# Side-chain changes in a minibinder against RidA

The target is the enamine deaminase RidA, a member of a family that hydrolyzes reactive enamine and imine intermediates.

Target sequence: MKTISIPNASSPAGHYSPAKVSGGLIFVSGILPIDPFDGTKSSDKDFAMQAELVLSTLELILNEAGSDLSKLLKVTVYVTNINDWDEFNRIYAAKLGAHKPARTVVPVKELHFGLKLELDAIAKE

The starting binder is a helical protein of 64 residues.

Starting sequence: SMKELLKAFKKVFAKMNLEEVEAALEIAERVQKKYGKRMSLPGKILHIDIYGTLVKLRREKAAQ

In silico complex, binder last:
Amino acid sequence: MKTISIPNASSPAGHYSPAKVSGGLIFVSGILPIDPFDGTKSSDKDFAMQAELVLSTLELILNEAGSDLSKLLKVTVYVTNINDWDEFNRIYAAKLGAHKPARTVVPVKELHFGLKLELDAIAKE
Amino acid sequence: SMKELLKAFKKVFAKMNLEEVEAALEIAERVQKKYGKRMSLPGKILHIDIYGTLVKLRREKAAQ
């Protein structure tokens, strides 16, 4: 079993790792739109900017794990406003291109720090 | 745009050898430490994408 971290990044505030690797699978913890290096929150930014930050952070974590976005198997997205779904889908599709992992979008009442979305994922190595 | 800028960086990075990729990663780490908190959000996103691209390239070039 292997634990993935981002070099020179702040430690997570809670009892979790950015990702764990076991059995050829990468389990990615929930990613909030928070700068992975310095912990700056994007709470004052619109949904599009928060979604871009989350997806770029996901790609970085996968690259640190020896994988990439084309290896995604499952993505779960948590949104505080279901009306953001179309905008999420546009940004997500632009990022993933032709690759279409299994996906669930879950509306939630609120996310930590008043952020607009969170994402977790499973990828293969 | 930031997306066009990233595409241009990727073209340049693809031509680099392993030693050049490792040097670029070291530079990217210093830029993050010195300027990261002062970057705009679009700048932070570009930096994350550049860093991740270099990490991927380091792995690919090391396997050759």

The site centers on a target helix bearing M49, L53, S56, L60 and N63, beside a loop bearing P36, F37 and the acidic D35 and D38. The binder's third helix supplies most contacts, with support from its second. All structures and shifts in binding are computed, and none is confirmed by measurement. Each candidate alters one binder residue in the running best.

## 1. V to T at position 55

Binder V55 rests against target N63 and E64. What the change does, by prediction, is leave binding about as it was. The similarly sized threonine keeps both contacts and hydrogen-bonds to E64, perhaps only replacing a bond to water. The starting design remains the running best.

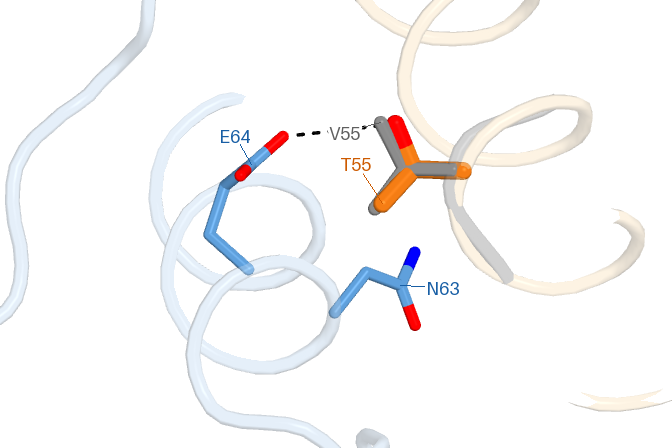
V to T at position 55 beside target N63 and E64, with the old side chain gray, the new one orange and target residues blue. Dashes in these pictures mark polar contacts in a single prediction; a bond that most other predictions lack is treated as absent in the text.

## 2. Y to I at position 51

Binder Y51 touches target F37 and L60. The model indicates impaired binding. Isoleucine reaches only F37, and binder H47 loses its contact with that ring. The longer aromatic side chain probably serves to span the target's loop and helix.

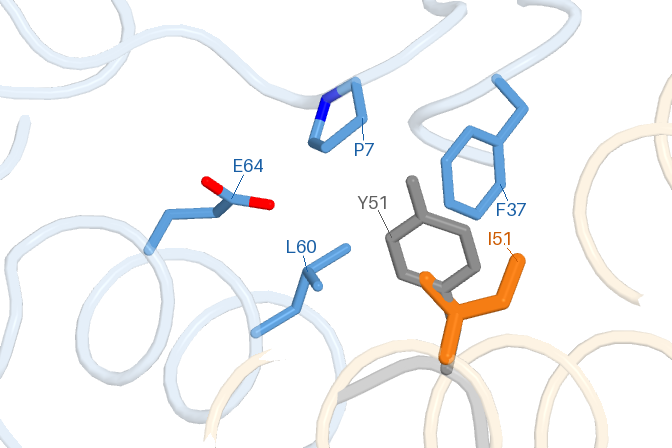
Y to I at position 51, with target P7, F37, L60 and E64.

## 3. Q to H at position 32

Binder Q32, in the second helix, lies against target F37. Relative to the running best, histidine is predicted to be detrimental. It keeps F37, touches target D38 and hydrogen-bonds to target D35, which binder K44 also meets more closely. These added contacts do not explain the decline.

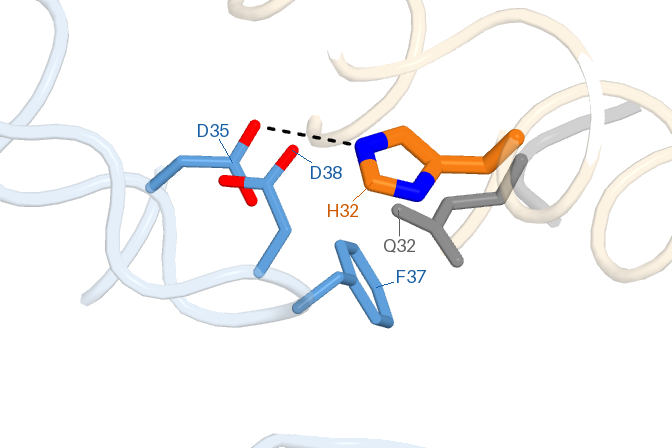
Q to H at position 32, with target D35, F37 and D38.

## 4. I to M at position 48

Binder I48 sits among target P36, F37, S56 and L60. Following this change, the target is expected to be bound far less well. Methionine gains target L53 and T57 but gives up F37, while binder H47 loses F37 and binder K44 loses target T40. Compact, branched isoleucine seems to hold the loop better than a flexible chain does.

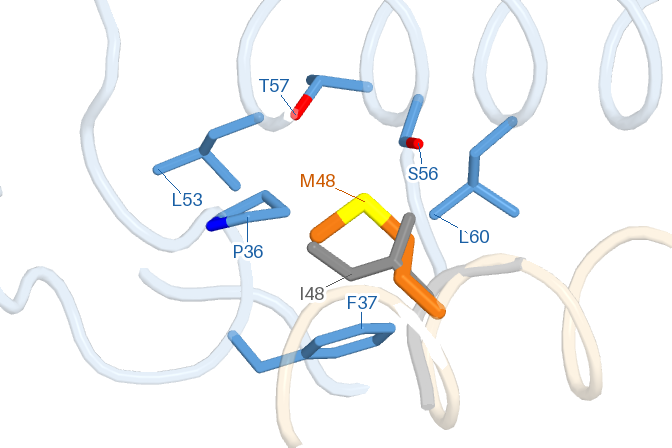
I to M at position 48, with target P36, F37, L53, S56, T57 and L60.

## 5. Q to N at position 32

This candidate shortens binder Q32, a neighbor of target F37, by one methylene. The computed effect is reduced binding. Asparagine still touches F37, so the contacts offer no clear cause, though the shorter chain may cover the ring less well.

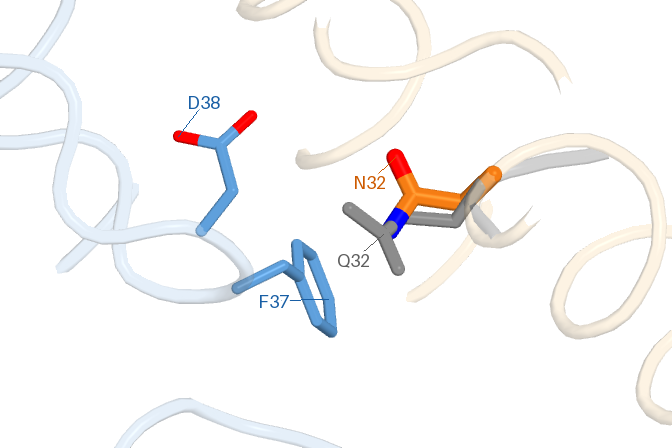
Q to N at position 32, with target F37 and D38.

## 6. K to D at position 37

Binder K37 lies alongside target D38. The model points to weaker binding. Aspartate only grazes D38, and binder K44 loses target T40. Replacing a long, positive side chain with a short, negative one probably suits this acidic loop poorly.

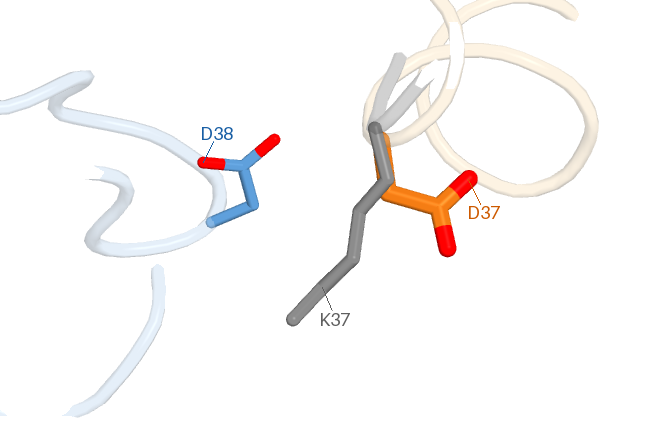
K to D at position 37, with target D38.

## 7. L to G at position 41

Binder L41 contacts target K45 and M49. Glycine is predicted to be highly detrimental relative to the running best. The binder can no longer be placed reliably, so its contacts are unknown. Removing the side chain plausibly eliminates a hydrophobic anchor and loosens the start of the third helix.

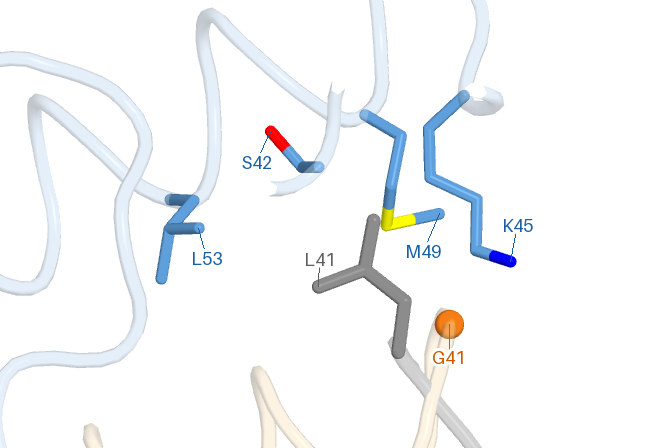
L to G at position 41, with target S42, K45, M49 and L53.

## 8. G to S at position 52

Binder G52 makes a backbone hydrogen bond to target N63. With serine, the target is expected to be bound better than by the running best. Serine keeps that bond, adds another to N63, and both touches target L60 and hydrogen-bonds to its backbone. A small hydroxyl side chain apparently fills spare room while finding polar partners. This candidate becomes the running best, and S52 is carried forward.

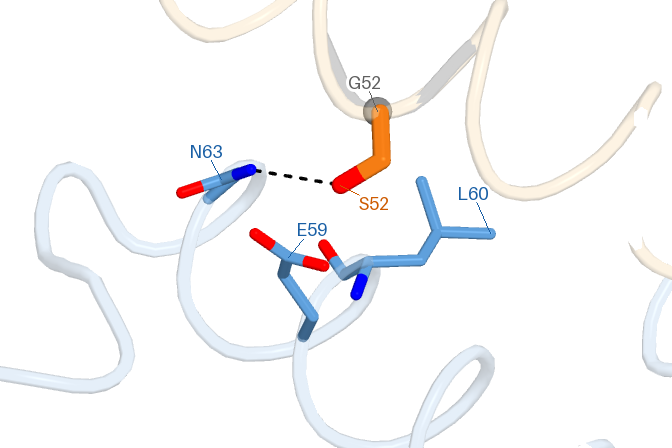
G to S at position 52, with target E59, L60 and N63.

## 9. K to P at position 56

In the running best, binder K56 forms a salt bridge with target D68. What proline does, in the model, is reduce binding. It touches target N63, but the salt bridge disappears. Binder S52 gains target E59 while losing its side-chain bond to N63, and both S52 and binder Y51 lose packing with target L60. Lost charge pairing and helix distortion may both contribute.

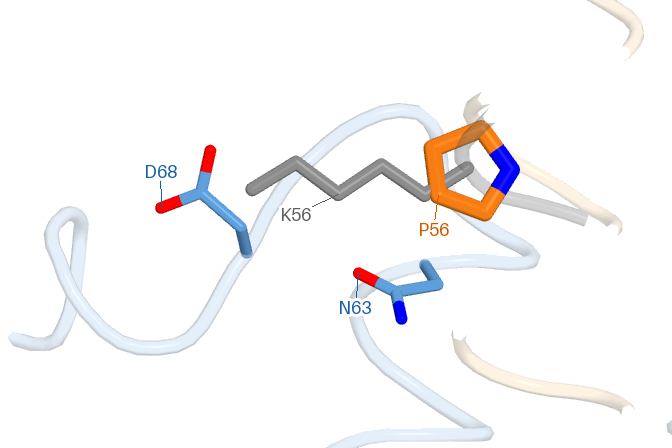
K to P at position 56, with target N63 and D68.

## 10. I to Y at position 45

Binder I45 nestles against target E52 and L53. The model gives severely impaired binding. Tyrosine keeps both partners, touches target M49 and hydrogen-bonds to its backbone. However, binder P42 loses M49 and binder K44 loses target T40, suggesting that the bulky ring displaces its neighbors.

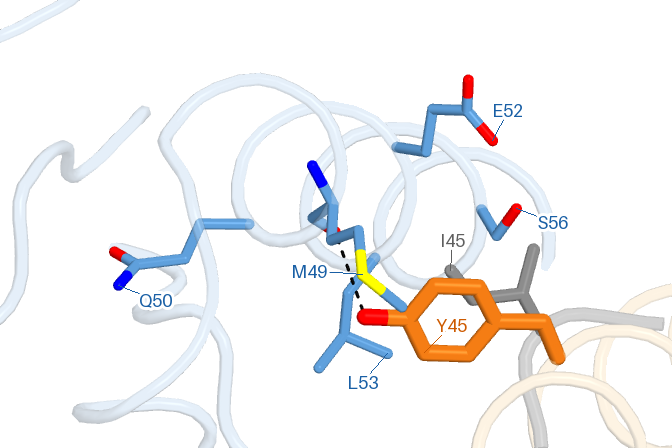
I to Y at position 45, with target M49, Q50, E52, L53 and S56.

## 11. I to M at position 48

This change recurs with S52 present, where binder I48 still touches target P36, F37, S56 and L60. It is predicted to be very harmful relative to the running best. Methionine gains target L53 and T57 but loses F37 and L60. Binder H47 and Y51 also lose F37, and binder K44 loses target T40. A new salt bridge from binder K3 to target E52 apparently cannot offset the weakened hold on the loop.

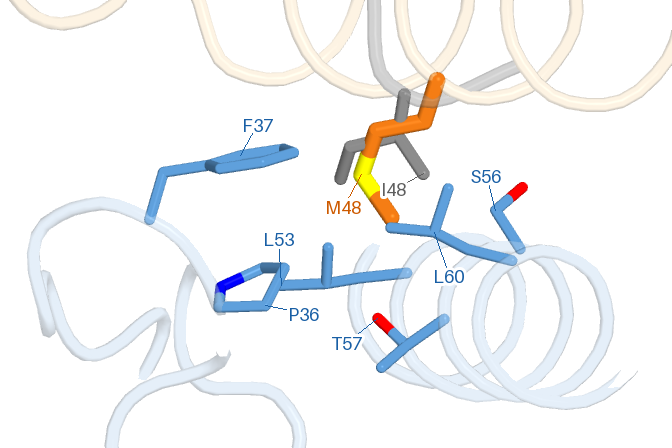
I to M at position 48, with target P36, F37, L53, S56, T57 and L60.

## 12. E to Q at position 29

Binder E29 only brushes target N8 in the running best. Following the change, the target is expected to be bound about equally well. Glutamine skims target P7 and N8, and binder S52 loses its bond to the target L60 backbone. Charge seems to matter little at this edge, and the running best stands.

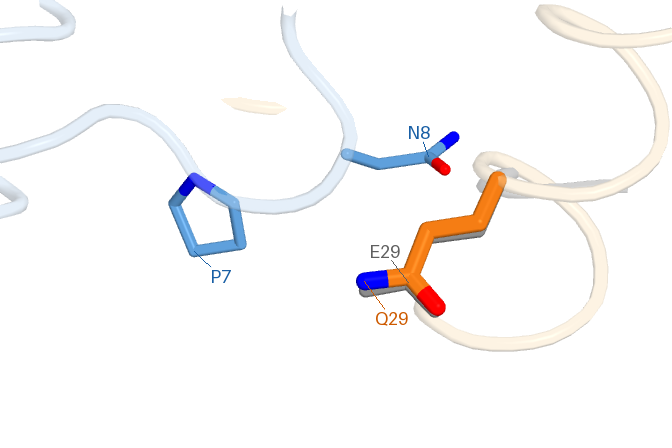
E to Q at position 29, with target P7 and N8.

## 13. Q to E at position 32

Binder Q32, still against target F37, becomes an acid of similar shape. The computed result is reduced binding. Glutamate keeps F37 but brings negative charge near target D35 and D38, making repulsion likely. Since histidine and asparagine also fare worse, glutamine's length, shape and neutrality may all matter.

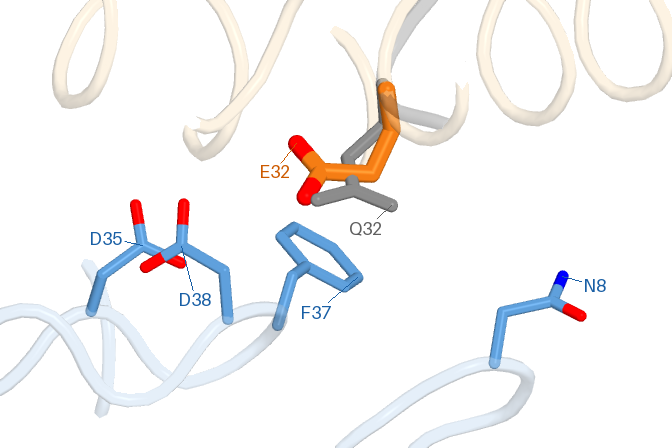
Q to E at position 32, with target N8, D35, F37 and D38.

## 14. V to P at position 55

Binder V55 adjoins target N63 and E64. The model indicates greatly impaired binding. Proline retains only E64. Binder S52 loses hydrogen bonds to N63 and the target L60 backbone, and binder K44 loses target T40, although binder E29 moves closer to target N8. Lacking a backbone NH, proline probably disturbs the helix that positions S52.

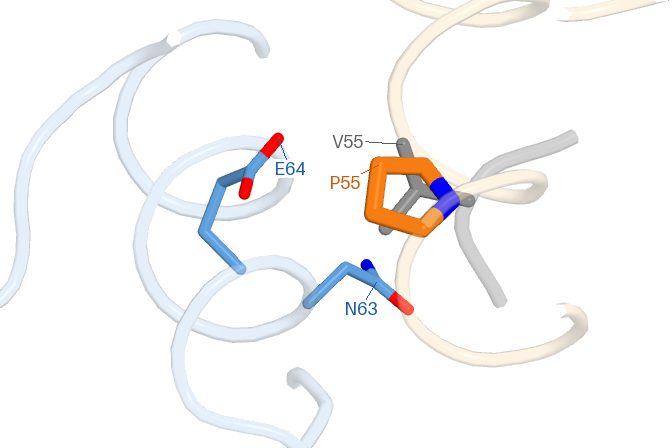
V to P at position 55, with target N63 and E64.

## 15. V to L at position 55

Here a larger side chain replaces binder V55 beside target N63 and E64. Leucine is predicted to be roughly neutral relative to the running best. It keeps both contacts while its neighbors trade theirs. Binder R59 gains a hydrogen bond to N63, and binder S52 gains target E59 but loses L60 packing and its backbone bond to N63. The position seems tolerant provided the helix stays intact, and V55 is retained.

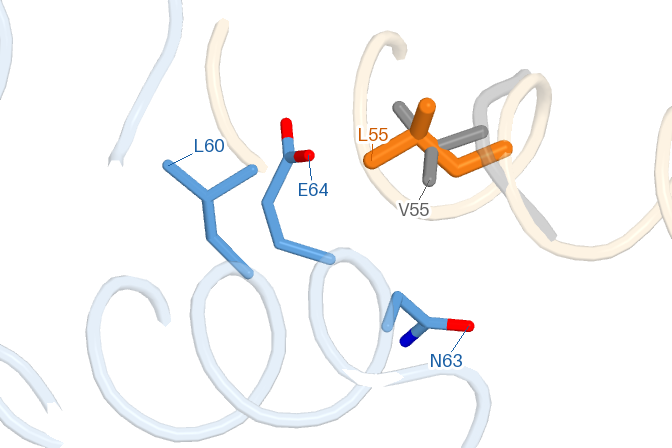
V to L at position 55, with target L60, N63 and E64.

## 16. H to F at position 47

Binder H47 leans on target F37. With phenylalanine, the target is expected to be bound better than by the running best. The partner is unchanged, so the gain probably comes from a less polar ring that matches F37 better and sheds water more easily. This candidate becomes the running best.

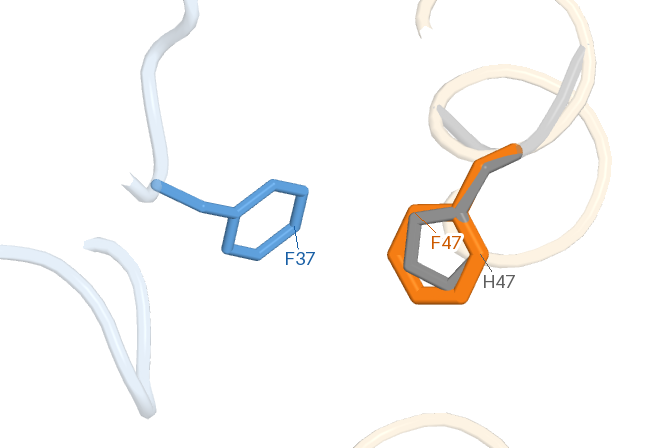
H to F at position 47, with target F37.

## The resulting design

The best design overall combines G to S at position 52 with H to F at position 47. Its predicted binding is far better than the starting design's, and its interface is modelled with confidence.

Final sequence: SMKELLKAFKKVFAKMNLEEVEAALEIAERVQKKYGKRMSLPGKILFIDIYSTLVKLRREKAAQ

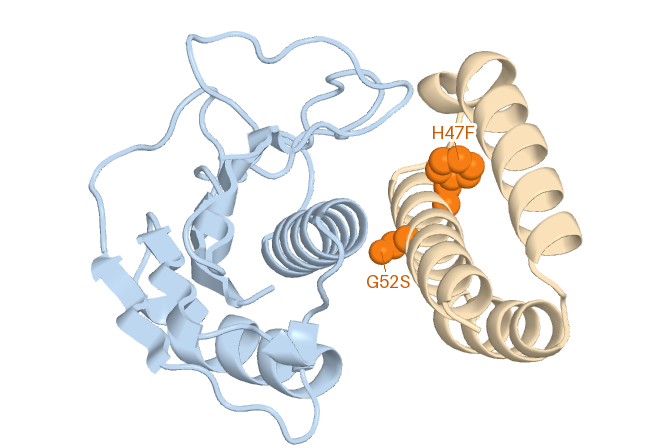
The final complex, with the target pale blue, the binder pale orange and side chains that differ from the start as orange spheres.

## What the target wants from a binder

The predictions favor a hydrophobic core along the binder's third helix: leucine at 41 against target M49, isoleucine at 45 against target L53, and isoleucine at 48 between the target's loop and helix. Target F37 is best surrounded by aromatic rings at binder positions 47 and 51 and glutamine at 32.

Around this core, they favor serine at binder position 52 for target L60 and N63, and lysines at 37 and 56 near target D38 and D68. Binder K44 and D49 also form salt bridges but are untested. Binder positions 29 and 55 tolerate conservative changes.

The predictions argue against acids facing target D35 and D38, proline at binder positions 55 and 56, and glycine at 41. They also disfavor tyrosine at 45 and methionine at 48, where new contacts come at the expense of existing ones.